# Side-chain swaps in a minibinder against a RelE/ParE family toxin

The starting design is a 66-residue minibinder whose two helices, joined by a loop, lie against a RelE/ParE family toxin from a type II toxin-antitoxin system of Bacillaceae. All structures and changes in binding described here come from prediction, not experiment.

Target sequence: MHYASEDHSRILLSEEFCVSPQKDKRLGRDEDLLERIASSLDSLDDFGTDKNYYPAGNLEPKGDGWWCLRIRHKNNYWRILFRKVDLKNYGIINIFLKKENKISKRDWDTAKRIAKREGWL

Starting design: MSEEEIEEKVEEAGERFRRMLERAIEISKKQGEDNLFSEPAVKTVIIIALLMFIRALRKILREASQ

Backbone model:
Amino acid sequence: MHYASEDHSRILLSEEFCVSPQKDKRLGRDEDLLERIASSLDSLDDFGTDKNYYPAGNLEPKGDGWWCLRIRHKNNYWRILFRKVDLKNYGIINIFLKKENKISKRDWDTAKRIAKREGWL
Amino acid sequence: MSEEEIEEKVEEAGERFRRMLERAIEISKKQGEDNLFSEPAVKTVIIIALLMFIRALRKILREASQ
Repeated sequence: MHYASEDHSRILLSEEFCVSPQKDKRLGRDEDLLERIASSLDSLDDFGTDKNYYPAGNLEPKGDGWWCLRIRHKNNYWRILFRKVDLKNYGIINIFLKKENKISKRDWDTAKRIAKREGWL
Repeated sequence: MSEEEIEEKVEEAGERFRRMLERAIEISKKQGEDNLFSEPAVKTVIIIALLMFIRALRKILREASQ
């Protein structure tokens, strides 16, 4: 019997990630962006945090167990924040539009609140 | 690639999709989805899960054809 959850990396979705794309029409109504998100999460499932499998800048550690996927779409970049929950699982925290080079204090506070709610700190 | 290997990979891809769908359903219930005709709050994540499943199947087909 092959037990995928115990033998392979898994993508765990926060409640906020699941509902927030519905609240942002720029995200929820753009089929090409959704395909790019799917591609990025599929890559995370396949390769984990091995930066060698990602274009430069598309996977970055942020310290304290935080990681960021960058998704380029048209003239914008989107960020997906995630954490290694354990050896096999990645917890997807949220997705938001990149407005500055640094992740803002507000975005960090939001991400930390979500992670705490899920038990992924 | 053997028929057994193909079946295992398809099952793995299906299991990931099932987990993501179950998570979306769980969250829809938390959002108070008592009306079956209401648009699910998690529609977009279900689409993402489907796209990831389709991508996995395409990879399997490519590998099987080599």

Helix 2 supplies most of the nonpolar contact, with Thr44, Val45, Ile47, Ile48, Leu51 and Met52 covering a helical target surface that includes Cys18, Pro21, Leu34, Ile37, Ala38 and Leu41. Charged contacts lie around this patch. The binder's Arg16 pairs with target Asp42 and Asp45, and its Lys59 with target Asp42 and Asp46. Binder Arg23 reaches both target Glu118 and the backbone of target Leu13.

Swaps always refer to binder positions. Each step is made on, and compared with, the current lead, meaning the best design so far.

## Step 1: R23Y, K30I, Q31E, K59E

Together, R23Y, K30I, Q31E and K59E are predicted to be strongly deleterious. On helix 1, Tyr23 keeps the hydrogen bond to the backbone of target Leu13 but cannot form the salt bridge to target Glu118, and positions 30 and 31 lose their faint contacts. On helix 2, Glu59 gives up the pairing with target Asp42 and Asp46, and the binder as a whole shifts. Lost charge pairing is a plausible cause, though no single swap can be blamed.

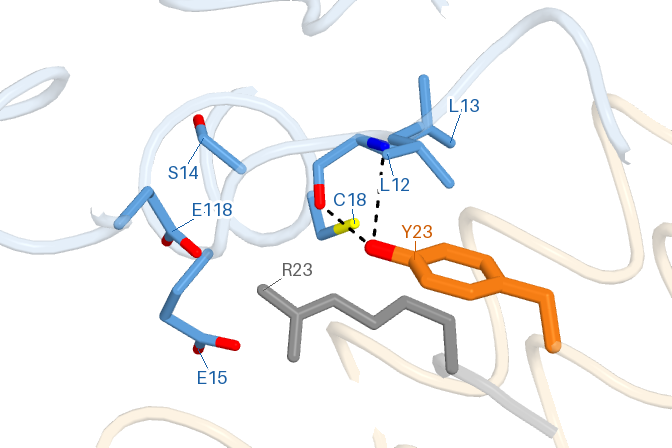
The R23Y swap, with the old side chain in gray, the new one in orange, and target residues including Leu13 and Glu118 in blue. Only one of the repeated predictions is pictured each time, with dashes for its possible hydrogen bonds; the description keeps to bonds found in a majority of the models.

## Step 2: R23F

Made alone, R23F scores far below the starting design. The ring rests against target Leu13 and Cys18, but it has neither a donor for the backbone hydrogen bond nor a charge for target Glu118. Binder Thr44 and Ile48 also lose touch with target Leu34. Nonpolar contact thus appears to be a poor substitute for arginine's polar interactions here.

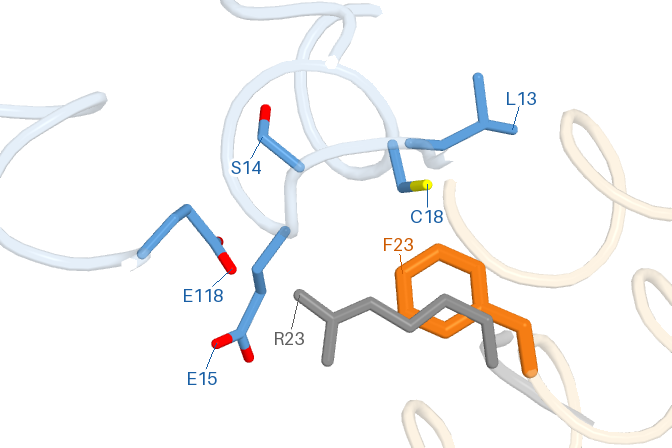
R23F beside target Leu13, Cys18 and Glu118.

## Step 3: A41Y, T44V, I47M, L51Y

The helix 2 swaps A41Y, T44V, I47M and L51Y are predicted to be neutral as a set. Binder Tyr41 spreads over target Cys18, Val19, Pro21 and Gln22, a patch that alanine only grazes. The binder's Val44 adds contact with target Gly28 and its Met47 with target Glu31, while its Tyr51 keeps leucine's partners. The extra contact brings no net gain, so the starting design remains the current lead.

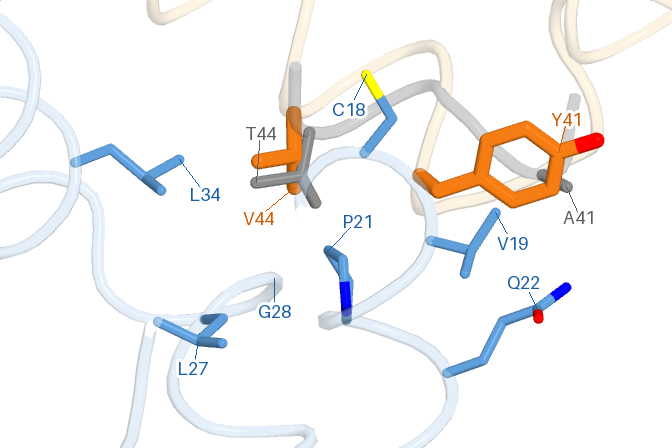
T44V and A41Y with target residues including Cys18, Pro21, Gln22 and Leu34.

## Step 4: K43I

The single swap K43I is predicted to boost binding. Neither lysine nor isoleucine at this helix 2 position makes lasting contact with the target, although nearby binder Ala41 now settles against target Pro21. The effect may be indirect, perhaps through the seating of the helix, but the contacts do not establish a cause. This variant becomes the current lead.

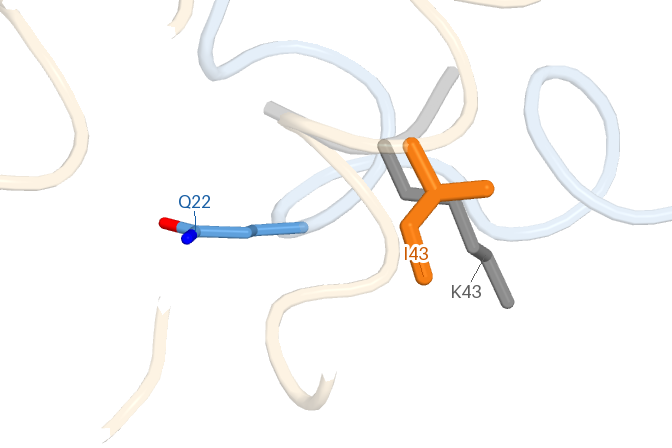
K43I shown with target Gln22.

## Step 5: E12R, I27V, E39D, I47K

A variant combining E12R, I27V, E39D and I47K scores above the current lead. On helix 2, Lys47 forms a salt bridge with target Glu31 while lying against target Leu34, which isoleucine only brushes in the lead. Lysine plausibly suits this border because it offers both a hydrocarbon stem and a charged tip.

In the binder's loop, Asp39 turns a glancing contact with target Gln22 into a hydrogen bond. On helix 1, Arg12 rests on target His8, and Val27 retains contact with target Glu15 and Cys18. Elsewhere, binder Ile48 gains target Phe17, while binder Ala41 eases away from target Pro21. The credit cannot be divided among the swaps, and all four are carried forward with K43I.

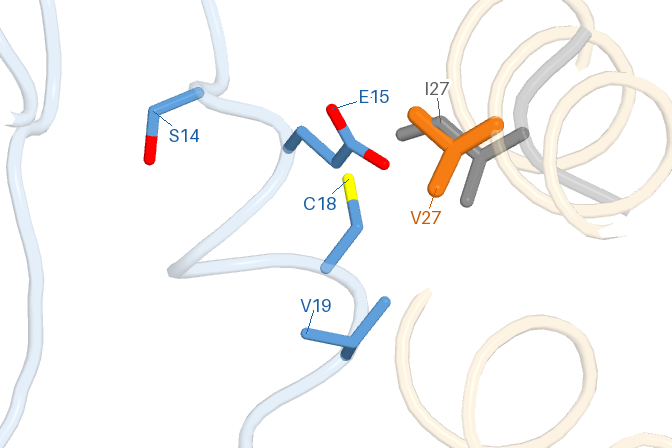
I27V next to target Ser14, Glu15, Cys18 and Val19.

## Step 6: E4M, R19W, R23I, I48V

The swaps E4M, R19W, R23I and I48V are predicted to diminish binding sharply. Binder Trp19 removes a positive charge close to target Arg10 and bonds to the backbone of target Ile11, which looks favorable. However, binder Ile23 loses arginine's polar contacts, and the shorter Val48 on helix 2 keeps target Ala38 but no longer reaches target Phe17, Leu34 or Ile37. Binder Met4 stays clear of the target, and the pose shifts. The losses at positions 23 and 48 probably outweigh any gain.

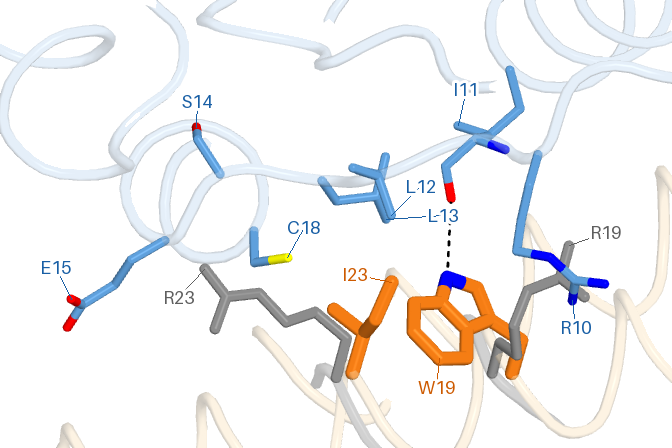
R23I and R19W along the target stretch from Arg10 to Glu15.

## Step 7: E5Q, E15D, R23K, R55S

With E5Q, E15D, R23K and R55S, the design scores below the current lead. Binder Lys23 preserves the salt bridge to target Glu118 but not the backbone hydrogen bond to target Leu13, suggesting that charge alone may not replace arginine. Position 55 on helix 2 is another candidate: serine hydrogen-bonds to target Asp42, whereas arginine forms a salt bridge there and also bonds to target Ser39. Binder positions 5 and 15 have little or no contact either way.

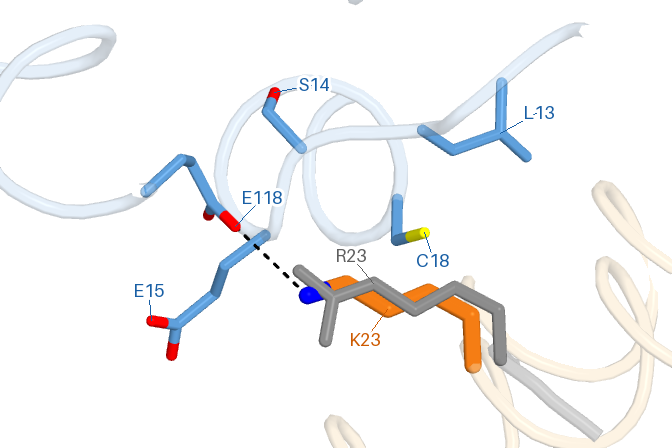
R23K with target Leu13, Ser14 and Glu118.

## Step 8: R16Y, V27K, T44F, I48V

Introducing R16Y, V27K, T44F and I48V is predicted to be very harmful. Binder Tyr16 loses the salt bridges to target Asp42 and Asp45, and binder Lys27 leaves target Glu15 and Cys18 for target Val19. On helix 2, the bulky Phe44 reaches target Phe17, Pro21, Leu27 and Leu34, but Val48 only skims the surface that isoleucine covers. The binder shifts, and its Lys30 and Asp39 lose their polar contacts. The new aromatic packing apparently cannot compensate.

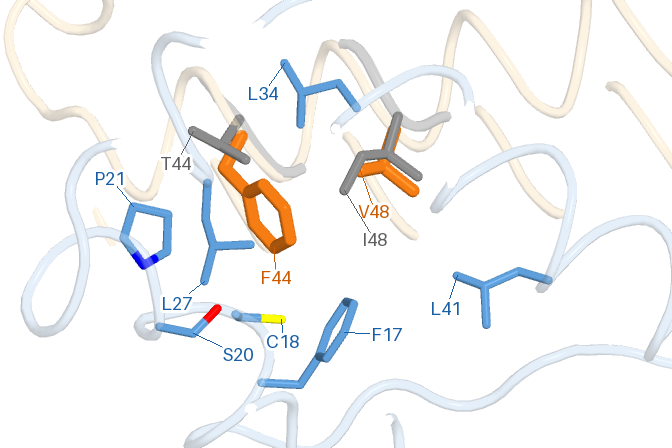
T44F and I48V among target residues including Phe17, Pro21, Leu27 and Leu34.

## Step 9: E5M, E15K, R16Y, K47E

The combination of E5M, E15K, R16Y and K47E scores far below the current lead. Here binder Tyr16 lies against target Ser9, Ile11 and Asp45 and bonds to the target backbone, yet arginine's salt bridges are again missing. Binder Glu47 places a negative charge beside target Glu31, turning an attraction into a likely repulsion. Since binder Met5 and Lys15 do not engage the target, positions 16 and 47 offer the likelier explanation.

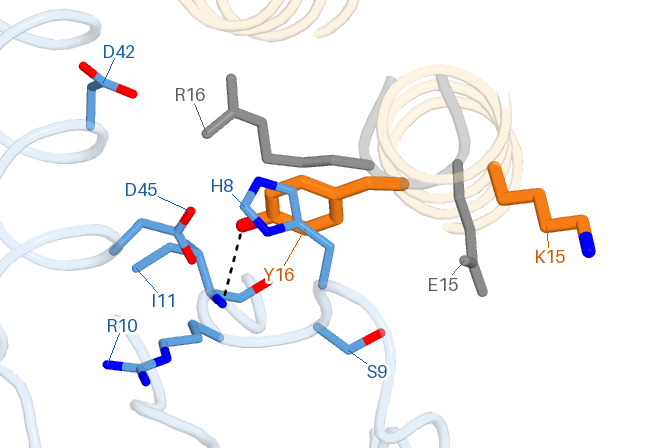
R16Y and E15K with target Ser9, Ile11, Asp42 and Asp45.

## Step 10: E4L, R16E, D39E, K59E

Taken together, E4L, R16E, D39E and K59E are predicted to be deleterious. Binder Glu16 finds a hydrogen bond to the backbone of target Ile11 but sits near the like charge of target Asp45. The binder's Glu59 loses its salt bridges, its Glu39 loses the bond to target Gln22, and its Leu4 makes no stable contact. Acidic side chains seem poorly matched to the target's aspartates, although the contacts do not explain why the penalty is smaller than in step 9.

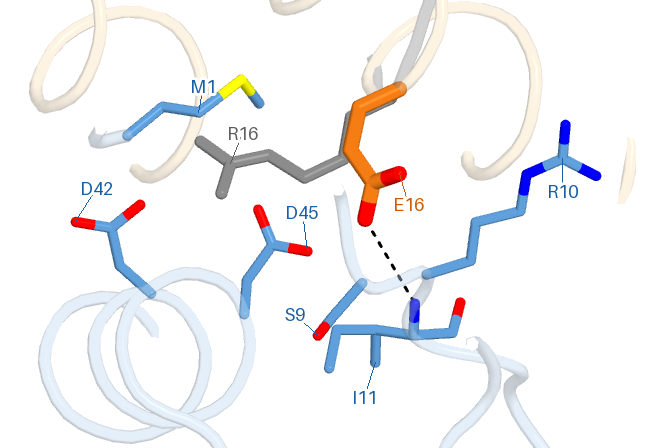
R16E near target Ile11, Asp42 and Asp45.

## Step 11: R23F

R23F, now made on the lead from step 5, is predicted to diminish binding greatly. The ring contacts target Leu13, Ser14, Glu15 and Cys18, but the hydrogen bond and salt bridge disappear. Binder Met20 also parts from target Leu13, and binder Ile48 from target Ile37. The agreement with step 2 strengthens the inference that position 23 depends on polar chemistry.

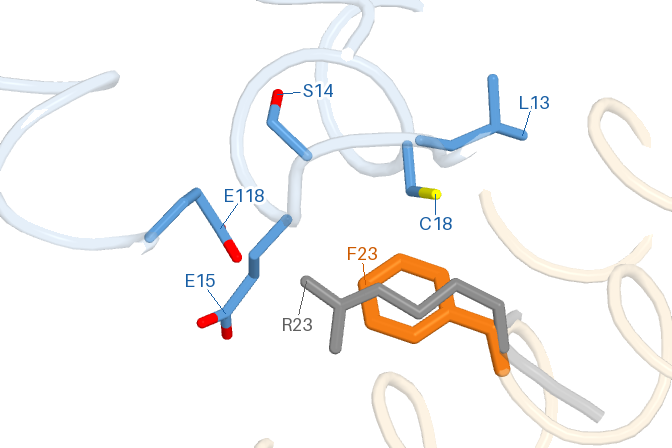
R23F with target Leu13, Ser14, Glu15, Cys18 and Glu118.

## Step 12: G14R

On helix 1, G14R is predicted to be neutral. Neither residue engages the target, though binder Lys47 gains a hydrogen bond to the backbone of target Gly28. Replacing glycine often stabilizes a helix, but no advantage emerges here and the swap is not kept.

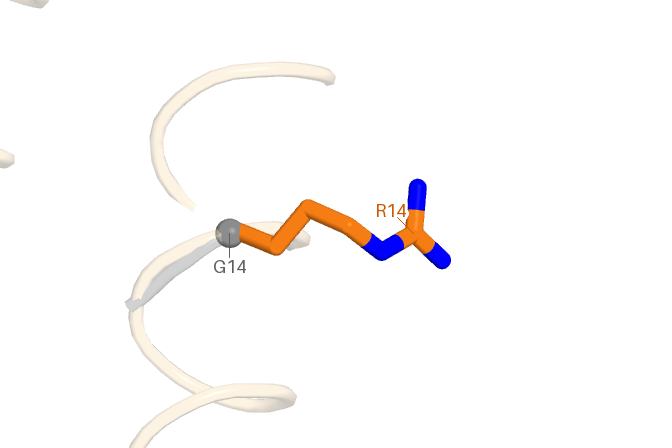
G14R, with no target residue close enough to be drawn.

## Step 13: E8R

The E8R variant scores about level with the current lead. Glutamate at this helix 1 position only grazes target Glu6, and arginine finds no steady partner. Charge reversal probably matters little this far toward the rim, and the lead is unchanged.

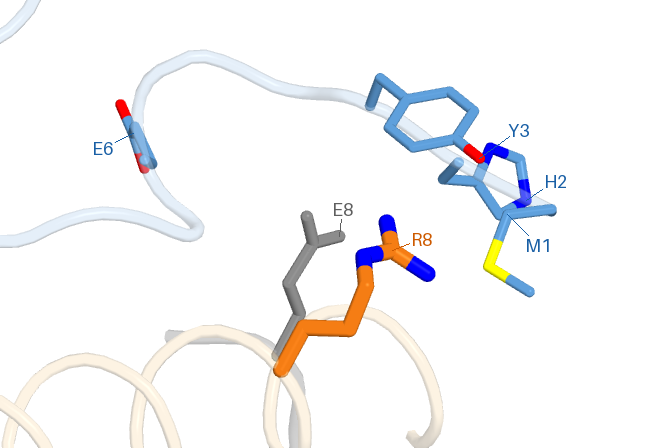
E8R with target Met1, His2, Tyr3 and Glu6.

## Step 14: E4D, E8R, R12H, V27I

The set E4D, E8R, R12H and V27I is predicted to be harmless, though no better than the lead. Binder His12 stays against target His8 and adds a hydrogen bond to target Asp45, while binder positions 4 and 8 remain peripheral. Restoring the binder's original Ile27 keeps the contacts with target Glu15 and Cys18, suggesting that either branched residue serves. None of these swaps is carried forward.

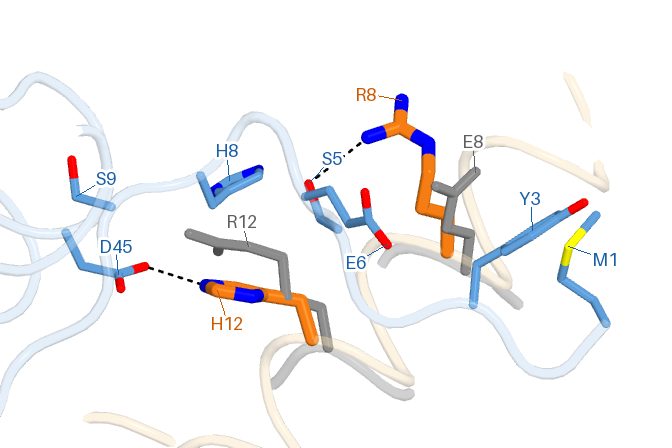
R12H and E8R with target residues including Tyr3, His8 and Asp45.

## Step 15: V27L, P40H, A41N, M52L

Combining V27L, P40H, A41N and M52L is predicted to be harmful. At the start of helix 2, His40 reaches target Pro21, Lys25, Gly28 and Arg29, and binder Asn41 hydrogen-bonds to target Gln22. Meanwhile, binder Asp39 loses its own bond to that glutamine, binder Leu27 loses target Glu15, and binder Leu52 keeps methionine's partners. Removing a proline may disturb the turn into the helix, but these mixed changes leave the cause uncertain.

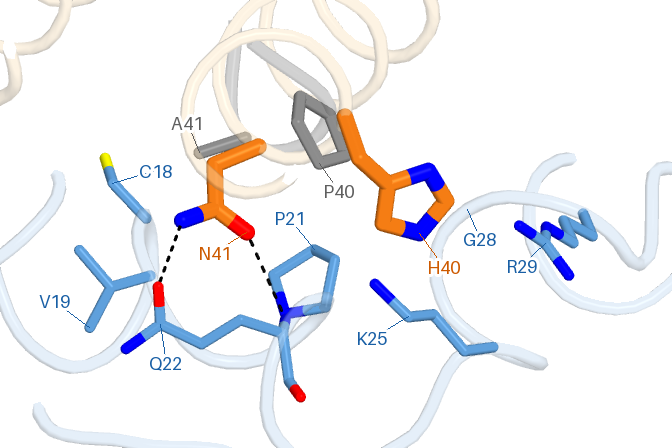
A41N and P40H with target Pro21, Gln22, Lys25 and Arg29.

## Step 16: R12G, R16Y, R23Y, K59M

The variant carrying R12G, R16Y, R23Y and K59M scores far below the current lead. It cannot be placed reliably on the target, so its contacts are unknown. Every swap removes a positive charge, including those paired with target Asp42, Asp45, Asp46 and Glu118, which fits the idea that these pairings help to position the binder.

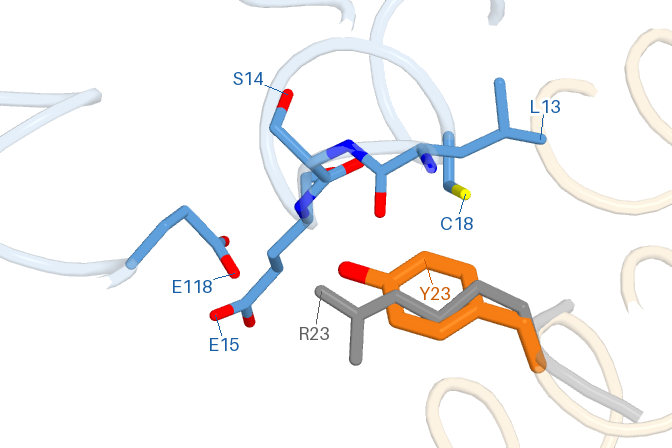
R23Y, with the variant laid onto the current lead's pose, beside target Leu13 and Glu118.

## Step 17: E4N, Q31N, I48L, K59R

The swaps E4N, Q31N, I48L and K59R are predicted to be neutral overall. Binder Leu48 covers the same target residues as isoleucine, and binder Arg59 keeps the salt bridges to target Asp42 and Asp46. The binder's Asn31 loses a hydrogen bond to target Gln22 and its Arg55 a salt bridge to target Asp42, without evident net cost, while its Asn4 lies off the interface. Conserved size at position 48 and charge at 59 probably explain the tolerance. The lead stays as it is.

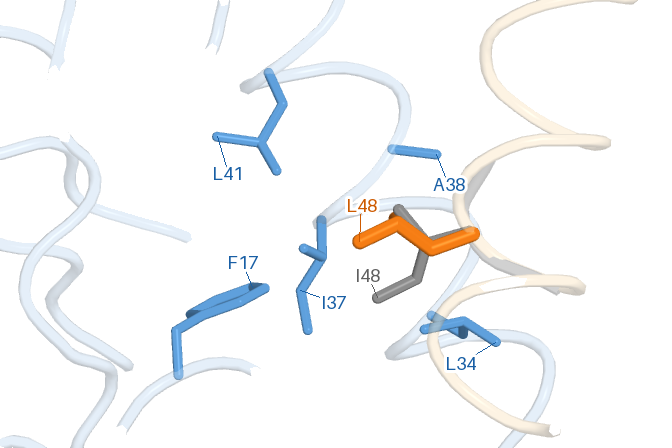
I48L against target Phe17, Leu34, Ile37, Ala38 and Leu41.

## The final design and what the target favors

The best design is the lead from step 5, which carries E12R, I27V, E39D, K43I and I47K. It scores far above the starting design, and its interface is predicted with confidence.

Final sequence: MSEEEIEEKVERAGERFRRMLERAIEVSKKQGEDNLFSDPAVITVIKIALLMFIRALRKILREASQ

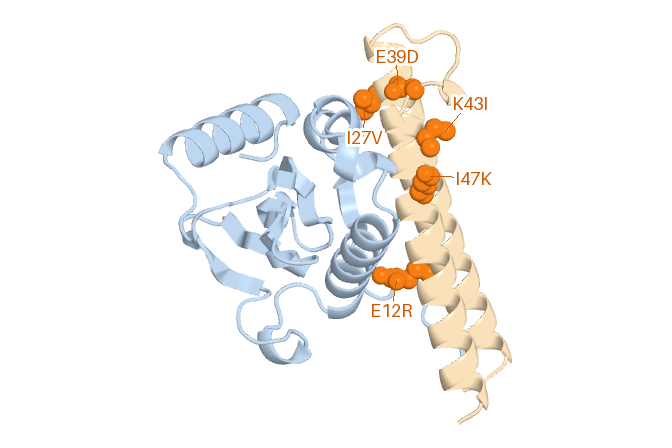
The final complex, with the target in pale blue, the binder in pale orange, and side chains that differ from the start as orange spheres.

The predictions favor a binder that sets positive charges around a nonpolar core. The clearest case is binder Arg23, which engages both target Glu118 and the backbone of target Leu13. Every variant replacing it scores lower, and phenylalanine alone causes a large drop. Evidence from combined swaps also favors arginine at binder position 16 and lysine or arginine at 59, facing the target's aspartates, along with lysine at 47, facing target Glu31.

In the modelled core, binder position 48 suits isoleucine or leucine, large enough to span target Phe17, Leu34, Ile37 and Ala38, with binder Leu51 and Met52 alongside. Near the binder's loop, isoleucine is favored over lysine at 43 despite making no steady contact, and aspartate at 39 offers a hydrogen bond to target Gln22. Binder positions 4, 8 and 14 appear tolerant.

The predictions argue against acidic residues opposite the target's carboxylates, against shrinking binder position 48 to valine, and against trading salt bridges for aromatic contact.